Substitutions in a minibinder against a Capnocytophaga Zn-ribbon protein

The target is a Zn-ribbon-containing, possibly RNA-binding protein from Capnocytophaga, or perhaps one domain of it.

Target sequence: MDGNTNTLSEVIQQIVKQNHLTYGLQKASLPELWNELMGKAIAKYTSSVELKGSTLYVHLTSPALSNELSYGKSKIIDNLNERLGEPLIQKLIFLN

Starting binder sequence: SLKEEIRRKLREILKQQFNLPFLLYILEGGDGGGGKPPTPEEIEERKKRMRRLIEEIIEELIEELMEELEKKEKKKEEEEN

The two are predicted to dock like this:
């Protein structure tokens, strides 16, 4: 029995795989985090939430809501990153 | 009337589905026009518009729900007849 069940190569691959899985899970959690942060009513007007690189794209079906929420982009980014545990989001773009 | 009572209860429920404290909080930040910090007056105007928009959204959702309720009552009556 050896306590060396993982070679150095296996450990490195596990770290790389874990980082890719972590980013994927964080990316997949963003629609739910958006809904929790903004509330269920605004979620009805949100058709998609997608992170591409460091830019979050949020499609809102209400131009009025998009206009008003645009004043709050920086605080929205800060609060989403706080819930993600790291600053994955650097820019927020509202699409109509 | 019963419809007005239903509307009043729906309005109470829908108000709870907004994170109003957060929505008002985020409007305190950002830029004013032309890259300047927003004035207290600009912040209050943003908050007034947000409250008005939320009321409009609530009324829109009420109308949709009342239409769906009316359709379900019609369909149920047709099946029972």
């Amino acid at each position: 029995m050896d306590g060396n069940t993982n070679t150095l190569s296996e450990v490195i691959q596990q770290i790389v795989k874990q980082n890719h899985l972590t980013y994927g899970l964080q990316k997949a959690s963003l629609p739910e985090l958006w809904n929790e942060l903004m509330g269920k009513a605004i979620a009805k007007y949100t058709s998609s939430v997608e992170l591409k690189g460091s830019t979050l794209y949020v499609h809102l079906t209400s131009p009025a809501l998009s206009n008003e929420l645009s004043y709050g982009k920086s605080k929205i980014i800060d609060n989403l990153n706080e819930r993600l545990g790291e600053p994955l989001i650097q820019k927020l773009i509202f699409l109509n | 009337s019963l419809k007005e009572e239903i509307r009043r209860k729906l309005r109470e429920i829908l108000k709870q589905q907004f994170n109003l404290p957060f929505l008002l909080y985020i409007l305190e930040g950002g830029d004013g026009g032309g890259g300047k910090p927003p004035t207290p007056e600009e912040i209050e105007e943003r908050k007034k518009r947000m409250r008005r928009l939320i009321e409009e959204i609530i009324e829109e959702l009420i109308e949709e729900l009342m239409e769906e309720l009316e359709k379900k009552e019609k369909k149920k009556e047709e099946e029972e007849n």

All structures and binding effects here are computed predictions, not experimental measurements.

The first trial puts leucine in place of the binder's Gln17, whose backbone hydrogen-bonds to target Lys40 and Ala41, and arginine in place of Leu61, which rests against target Lys44. Predicted binding holds steady, so the starting sequence remains the working design. Leu17 keeps the backbone bonds and adds side-chain packing, while Arg61 brings a positive charge near Lys44. A small gain and a small penalty may cancel.

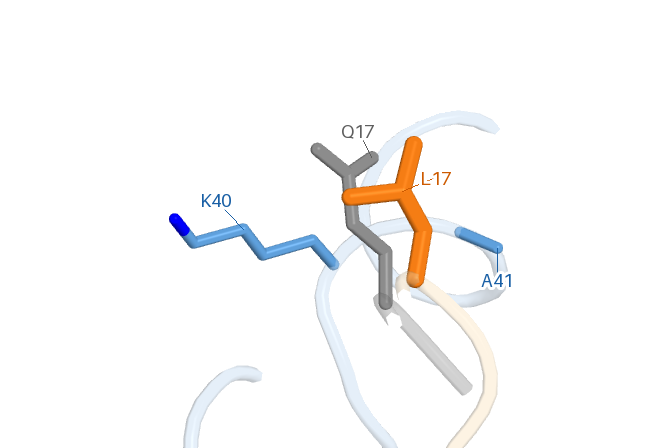
Leucine in place of Gln17 beside target Lys40 and Ala41, with the old side chain gray, the new one orange and target residues blue. Only one of the repeated predictions is pictured each time, with dashes for its possible hydrogen bonds; only those that persist from model to model count as bonds in the text.

Next come alanine in place of Leu27, which grazes target Glu68 and Tyr71, and asparagine in place of Gly30, a loop residue that grazes target Tyr71 and Ser74. This seems to help predicted binding, and both substitutions enter the working design. Ala27 makes no lasting contact, but Asn30 forms a backbone hydrogen bond with Tyr71. Binder Asn19 also engages target Met38 and binder Phe22 reaches target Ile76, though some packing by binder Leu23 and Ile26 is lost. The binder may seat better overall, with neither substitution separately responsible as far as we can tell.

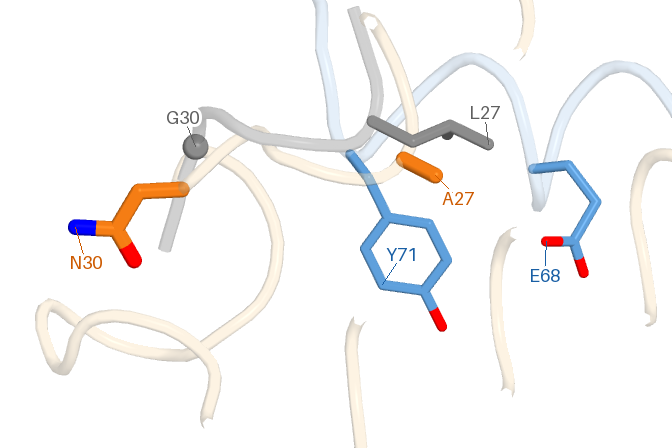
Asparagine in place of Gly30 and alanine in place of Leu27, with target Glu68 and Tyr71.

The third trial has threonine in place of Phe22, which sits in the binder's second helix against target Leu37, Met38, Ile76 and Asn79, and valine in place of Ile57, which meets target Tyr45. The prediction flags an affinity loss, and the pair is dropped. Val57 still reaches Tyr45, but Thr22 retains only Leu37. A small polar side chain probably cannot cover this largely hydrophobic patch.

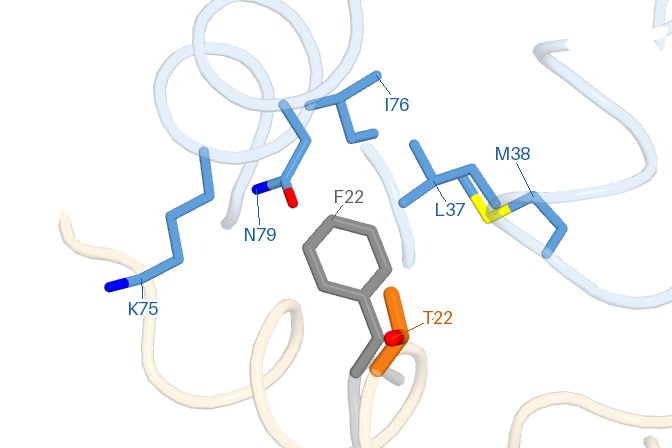
Threonine in place of Phe22, with target Leu37, Met38, Lys75, Ile76 and Asn79.

Now tryptophan goes in place of both Tyr25 and Asp31. Tyr25 lies against target Lys75 and hydrogen-bonds to it, while Asp31 is hydrogen-bonded into target Tyr71, Lys73 and Ser74. The modelled binder may well hold the target far less avidly, so neither is kept. Trp25 stays with Lys75, but Trp31 loses its hold altogether. The likely cost is the polar network, which a bulky indole cannot reproduce.

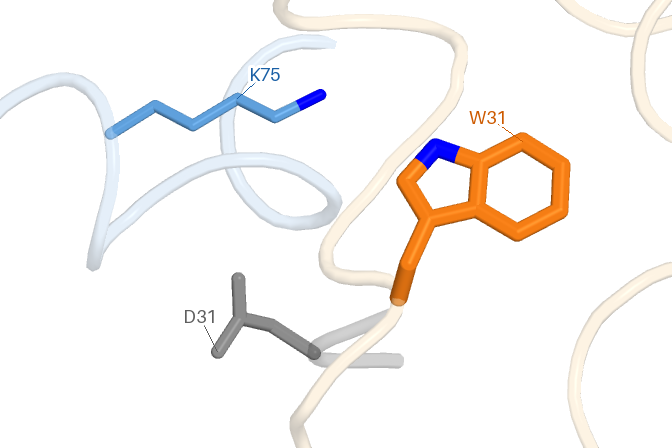
Tryptophan in place of Asp31, with the old binder laid onto the new pose and target Lys75 drawn.

The fifth trial places leucine at Glu28, which only brushes target Lys75, and glutamate at Arg49, which forms a salt bridge with target Glu68 and a hydrogen bond with target Tyr71. The computed verdict is strongly unfavorable, and the working design stands. The binder settles differently, with neither new residue holding the target. Putting an acid opposite Glu68 plausibly turns attraction into repulsion.

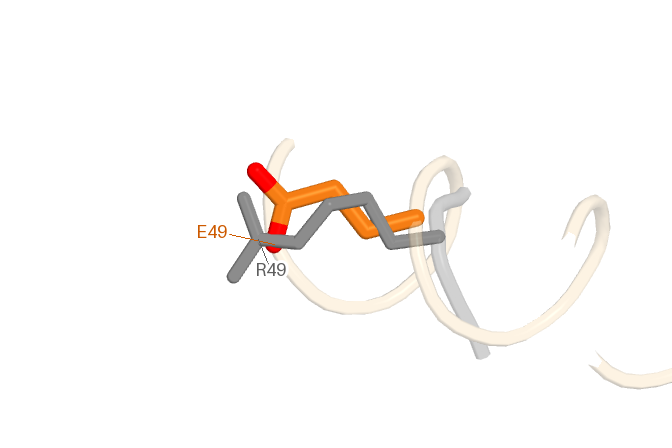
Glutamate in place of Arg49, with the old binder laid onto the new pose and no target residue near enough to draw.

Next is tyrosine in place of Phe18, a loop residue lying on target Ala41 and Ile42, with methionine in place of Gly32, which skims target Ser70 and Tyr71. Predicted binding deteriorates, and both are discarded. Met32 gains packing there, but Tyr18 loses Ile42, and the neighboring binder residues Gln17 and Asn19 lose backbone bonds to Ala41 and Met38. The added hydroxyl may fit poorly on this nonpolar surface and displace the loop.

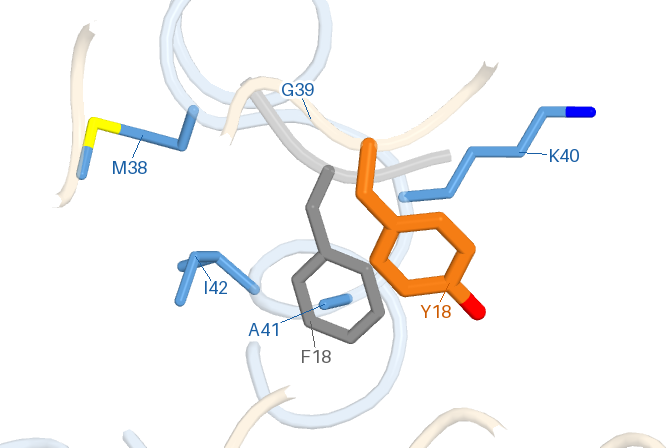
Tyrosine in place of Phe18, beside target Met38 through Ile42.

The seventh trial combines alanine in place of Asp31, the residue bonded to target Tyr71, Lys73 and Ser74, with glutamate in place of Arg49, the partner of target Glu68. This seems to hurt predicted binding badly, and is set aside. Ala31 keeps only the backbone bond to Tyr71, and Glu49 hardly reaches Glu68. Both polar anchors weaken together, so their shares of the loss cannot be separated.

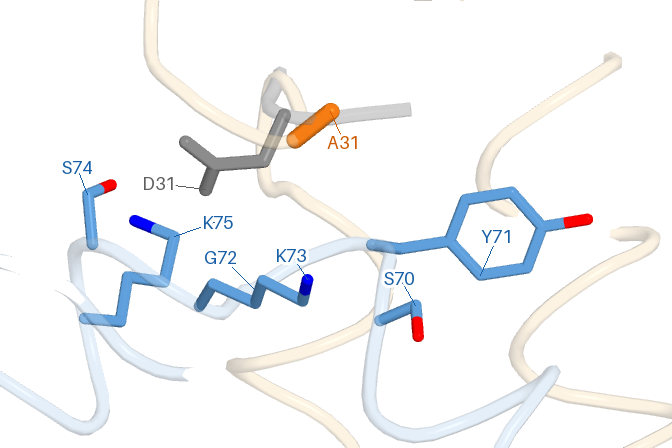
Alanine in place of Asp31, beside target Ser70 through Lys75.

Then comes arginine in place of Phe22, on the patch around target Met38 and Ile76, with phenylalanine in place of Leu61, which touches target Lys44 and Tyr45. The flag is for a large predicted affinity loss, and the pair goes no further. Arg22 hydrogen-bonds to target Asn79 but gives up Met38 and Ile76 and approaches the like-charged target Arg83. Phe61 loses Tyr45. As with threonine, polarity at position 22 looks like a poor trade for hydrophobic cover.

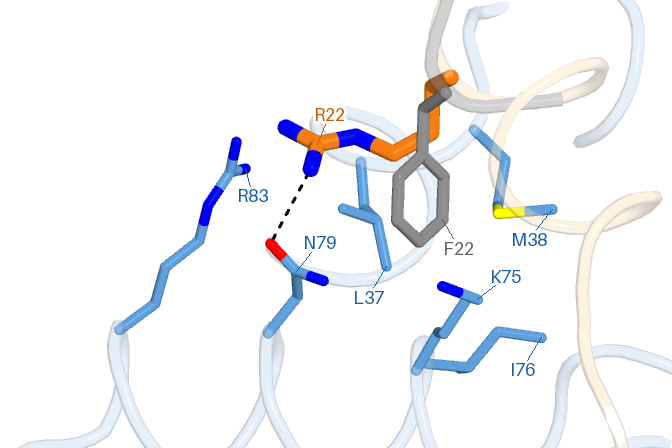
Arginine in place of Phe22, with target Leu37, Met38, Lys75, Ile76, Asn79 and Arg83.

The ninth trial has tryptophan in place of Gln17, backbone-bonded to target Lys40 and Ala41, and valine in place of Glu60, which hydrogen-bonds to target Tyr45. The variant is expected to bind much as before and is not adopted. Trp17 keeps the backbone bonds and adds packing with Ala41, while Val60 only skims Tyr45 and binder Phe18 and Asn19 lose some contacts. Position 17 probably tolerates such bulk because its hydrogen bonds come from the main chain.

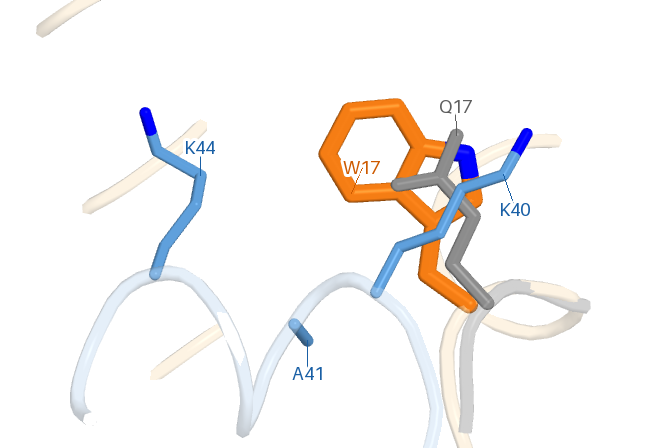
Tryptophan in place of Gln17, with target Lys40, Ala41 and Lys44.

Next, asparagine goes in place of Phe18, which covers target Ala41 and Ile42, and phenylalanine in place of Leu23, which grazes target Met38 and Leu69. The predicted verdict is unfavorable, so neither stays. Phe23 fits against Met38, Ile42 and Leu69, but Asn18 lets go of the target, and the flanking backbone bonds from binder Gln17 and Asn19 disappear. This again suggests that Phe18 holds its loop in position.

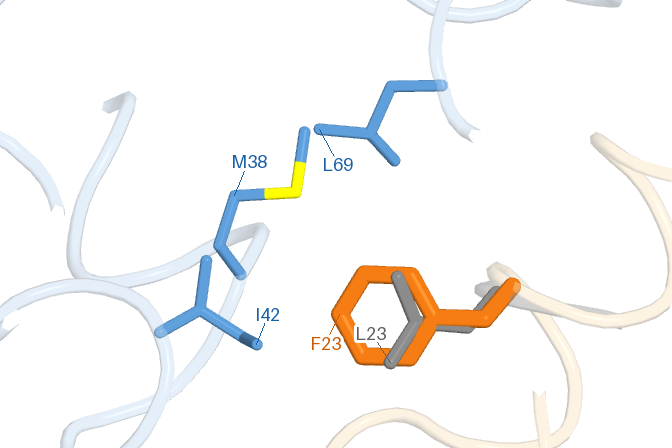
Phenylalanine in place of Leu23, with target Met38, Ile42 and Leu69.

The eleventh trial has methionine in place of the binder's Ser1 and glycine in place of its own Lys75, neither of which contacts the target consistently. Computed binding holds steady, and the working design is unchanged. The new residues also stay clear of the interface, presumably explaining the indifference.

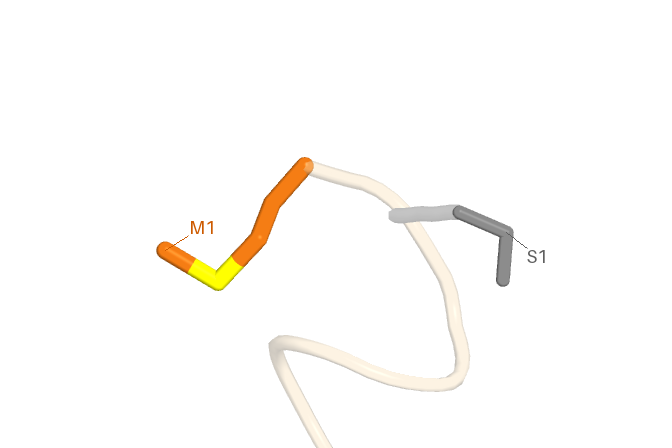
Methionine in place of Ser1, with the old binder laid onto the new pose and no target residue near enough to draw.

Now arginine goes in place of Gln17, beside target Lys40 and Ala41, and tyrosine in place of Arg49, which holds target Glu68 and Tyr71. This seems to hurt predicted binding, and the pair is rejected. Arg17 preserves the backbone bonds. Tyr49 touches Glu68 but makes neither the salt bridge nor the hydrogen bond to Tyr71, so the missing charge is the likelier culprit.

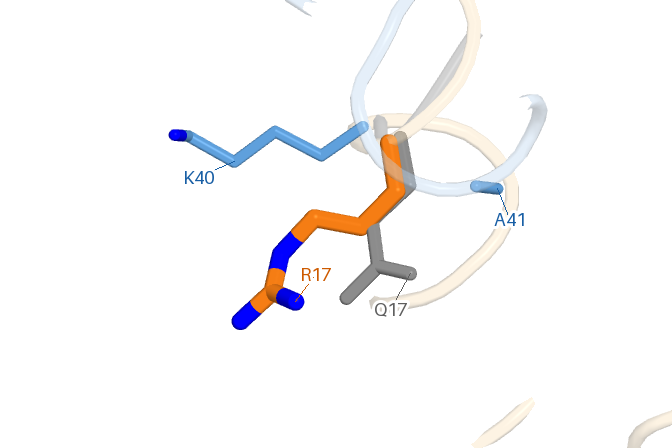
Arginine in place of Gln17, with target Lys40 and Ala41.

The thirteenth trial revisits phenylalanine in place of Leu23, near target Met38 and Leu69, now with isoleucine in place of Leu61, against target Lys44 and Tyr45. The prediction points to no real change in affinity, and neither is carried forward. Phe23 makes firmer contact and Ile61 keeps both partners, though binder Arg49 loses its bond to target Tyr71. Since Phe23 is tolerated here, the earlier loss more likely came from Asn18.

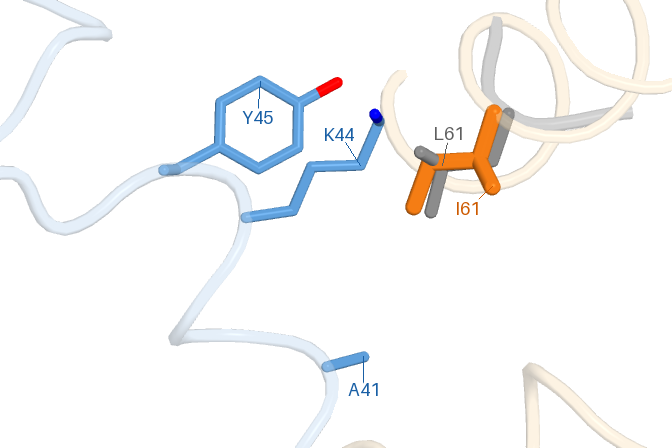
Isoleucine in place of Leu61, with target Ala41, Lys44 and Tyr45.

Next comes glutamate in place of Asp31, in the network with target Tyr71, Lys73 and Ser74, and phenylalanine in place of Leu53, which sits on target Ala64 and Leu65. The modelled binder may well bind less avidly, so both are dropped. Glu31 reproduces the aspartate's contacts, while Phe53 loses Ala64. The ring may fit poorly there, although the longer acid could carry a cost that the contacts do not show.

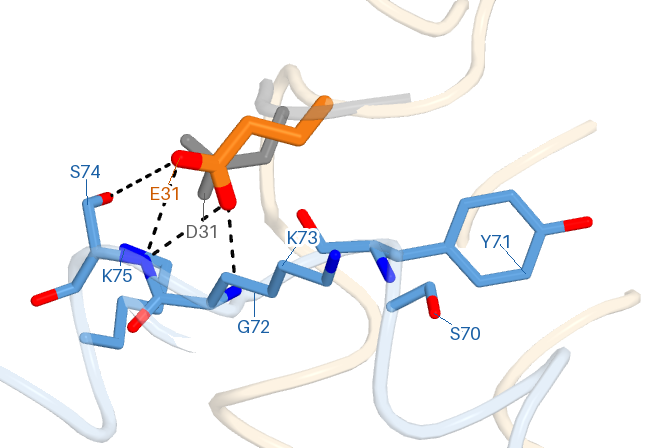
Glutamate in place of Asp31, beside target Ser70 through Lys75.

The fifteenth trial pairs tyrosine in place of Arg49, salt-bridged to target Glu68, with methionine in place of Glu60, hydrogen-bonded to target Tyr45. The computed verdict is strongly unfavorable, and the working design stays. The variant has no reliably modelled position on the target, so its contacts cannot be read. Removing both polar links from the third helix may leave it poorly anchored.

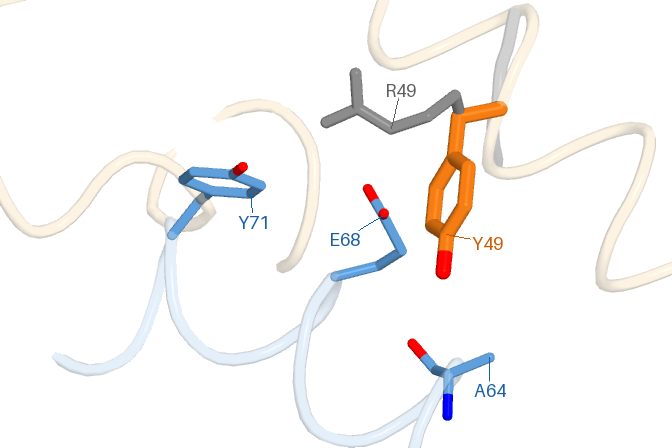
Tyrosine in place of Arg49, with the variant laid onto the earlier design's pose near target Ala64, Glu68 and Tyr71.

Then methionine goes in place of Ile57, which meets target Tyr45, and proline in place of Glu78, in the binder's tail away from the interface. Predicted binding improves, and both join the working design. Met57 keeps its packing with Tyr45, adds a hydrogen bond to it involving the backbone, and extends to target Leu65, though binder Arg49 again loses its bond to target Tyr71. Pro78 stays off the target, so methionine's longer, flexible reach is the likelier explanation.

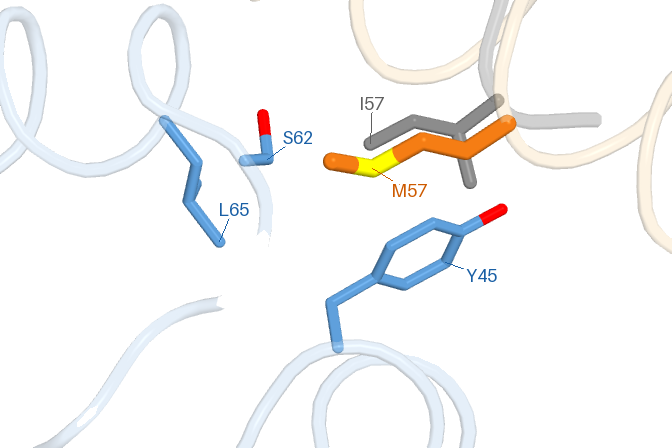
Methionine in place of Ile57, with target Tyr45, Ser62 and Leu65.

The seventeenth trial has proline in place of Asn30, backbone-bonded to target Tyr71, and leucine in place of Met57, which spans target Tyr45 and Leu65. This seems to hurt predicted binding severely, and neither is kept. The binder repositions, Leu57 ends up against target Leu21, and both Pro30 and binder Asp31 lose Tyr71. Proline lacks an amide hydrogen and restricts the backbone, which may disrupt the loop, while leucine may lack methionine's reach.

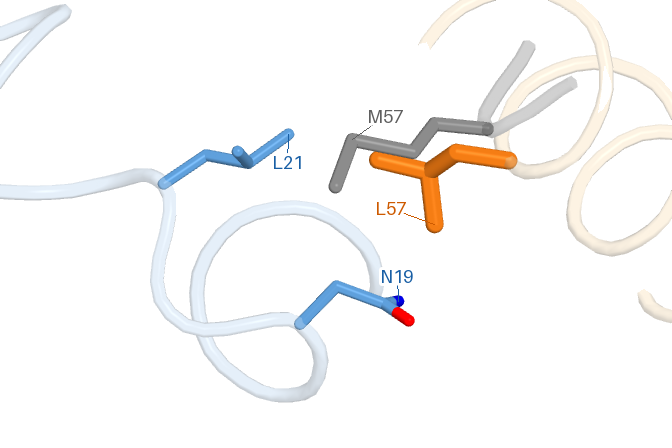
Leucine in place of Met57, with the old binder laid onto the new pose and target Asn19 and Leu21 drawn.

Next is asparagine in place of Gln17, backbone-bonded to target Lys40 and Ala41, with isoleucine in place of Arg46, which leans on target Tyr71. The prediction flags a large affinity loss, and the pair is discarded. Both new residues keep their predecessors' contacts, and binder Arg49 even regains its bond to Tyr71, so the contacts do not explain this result.

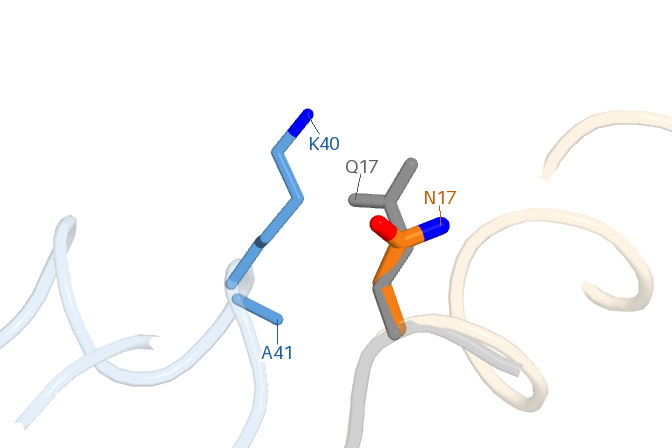
Asparagine in place of Gln17, with target Lys40 and Ala41.

The best design overall is that of the sixteenth trial, carrying Ala27, Asn30, Met57 and Pro78. It is predicted to bind far better than the start, with a confidently modelled interface.

Final binder sequence: SLKEEIRRKLREILKQQFNLPFLLYIAEGNDGGGGKPPTPEEIEERKKRMRRLIEEMIEELIEELMEELEKKEKKKEPEEN

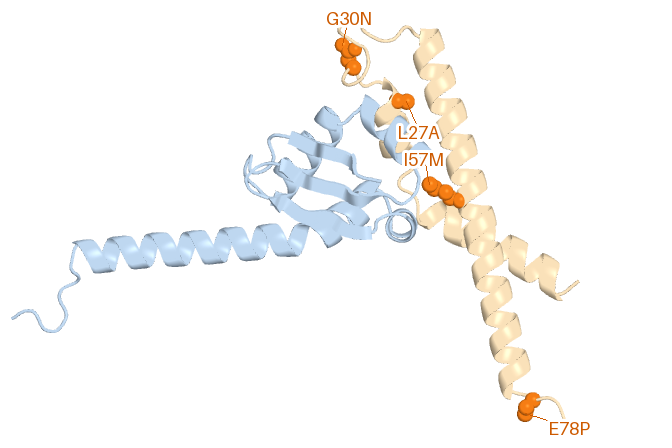
The final complex, with the target pale blue, the binder pale orange and side chains that differ from the start as orange spheres.

The predictions favor hydrophobic cover held in place by polar anchors, though paired substitutions make each assignment an inference. On the binder, they favor Phe18 over target Ala41 and Ile42, Phe22 over target Leu37, Met38 and Ile76, and Ile26 against target Met38, Leu69 and Ile76. Along the third helix they favor Leu53, a long, flexible Met57 reaching target Tyr45 and Leu65, and an aliphatic residue at 61.

The favored anchors are the binder's backbone at 17 and 19, Tyr25 against target Lys75, Asn30 and Asp31 along target Tyr71 to Ser74, and a positive Arg49 opposite target Glu68. Position 17 accepts leucine or tryptophan, and the changes tried near the chain ends appear harmless. The predictions argue against polar groups at 18 or 22, proline at 30, loss of the carboxylate at 31, an acid or aromatic at 49 and, less certainly, a ring at 53 or replacing Gln17 and Arg46 together.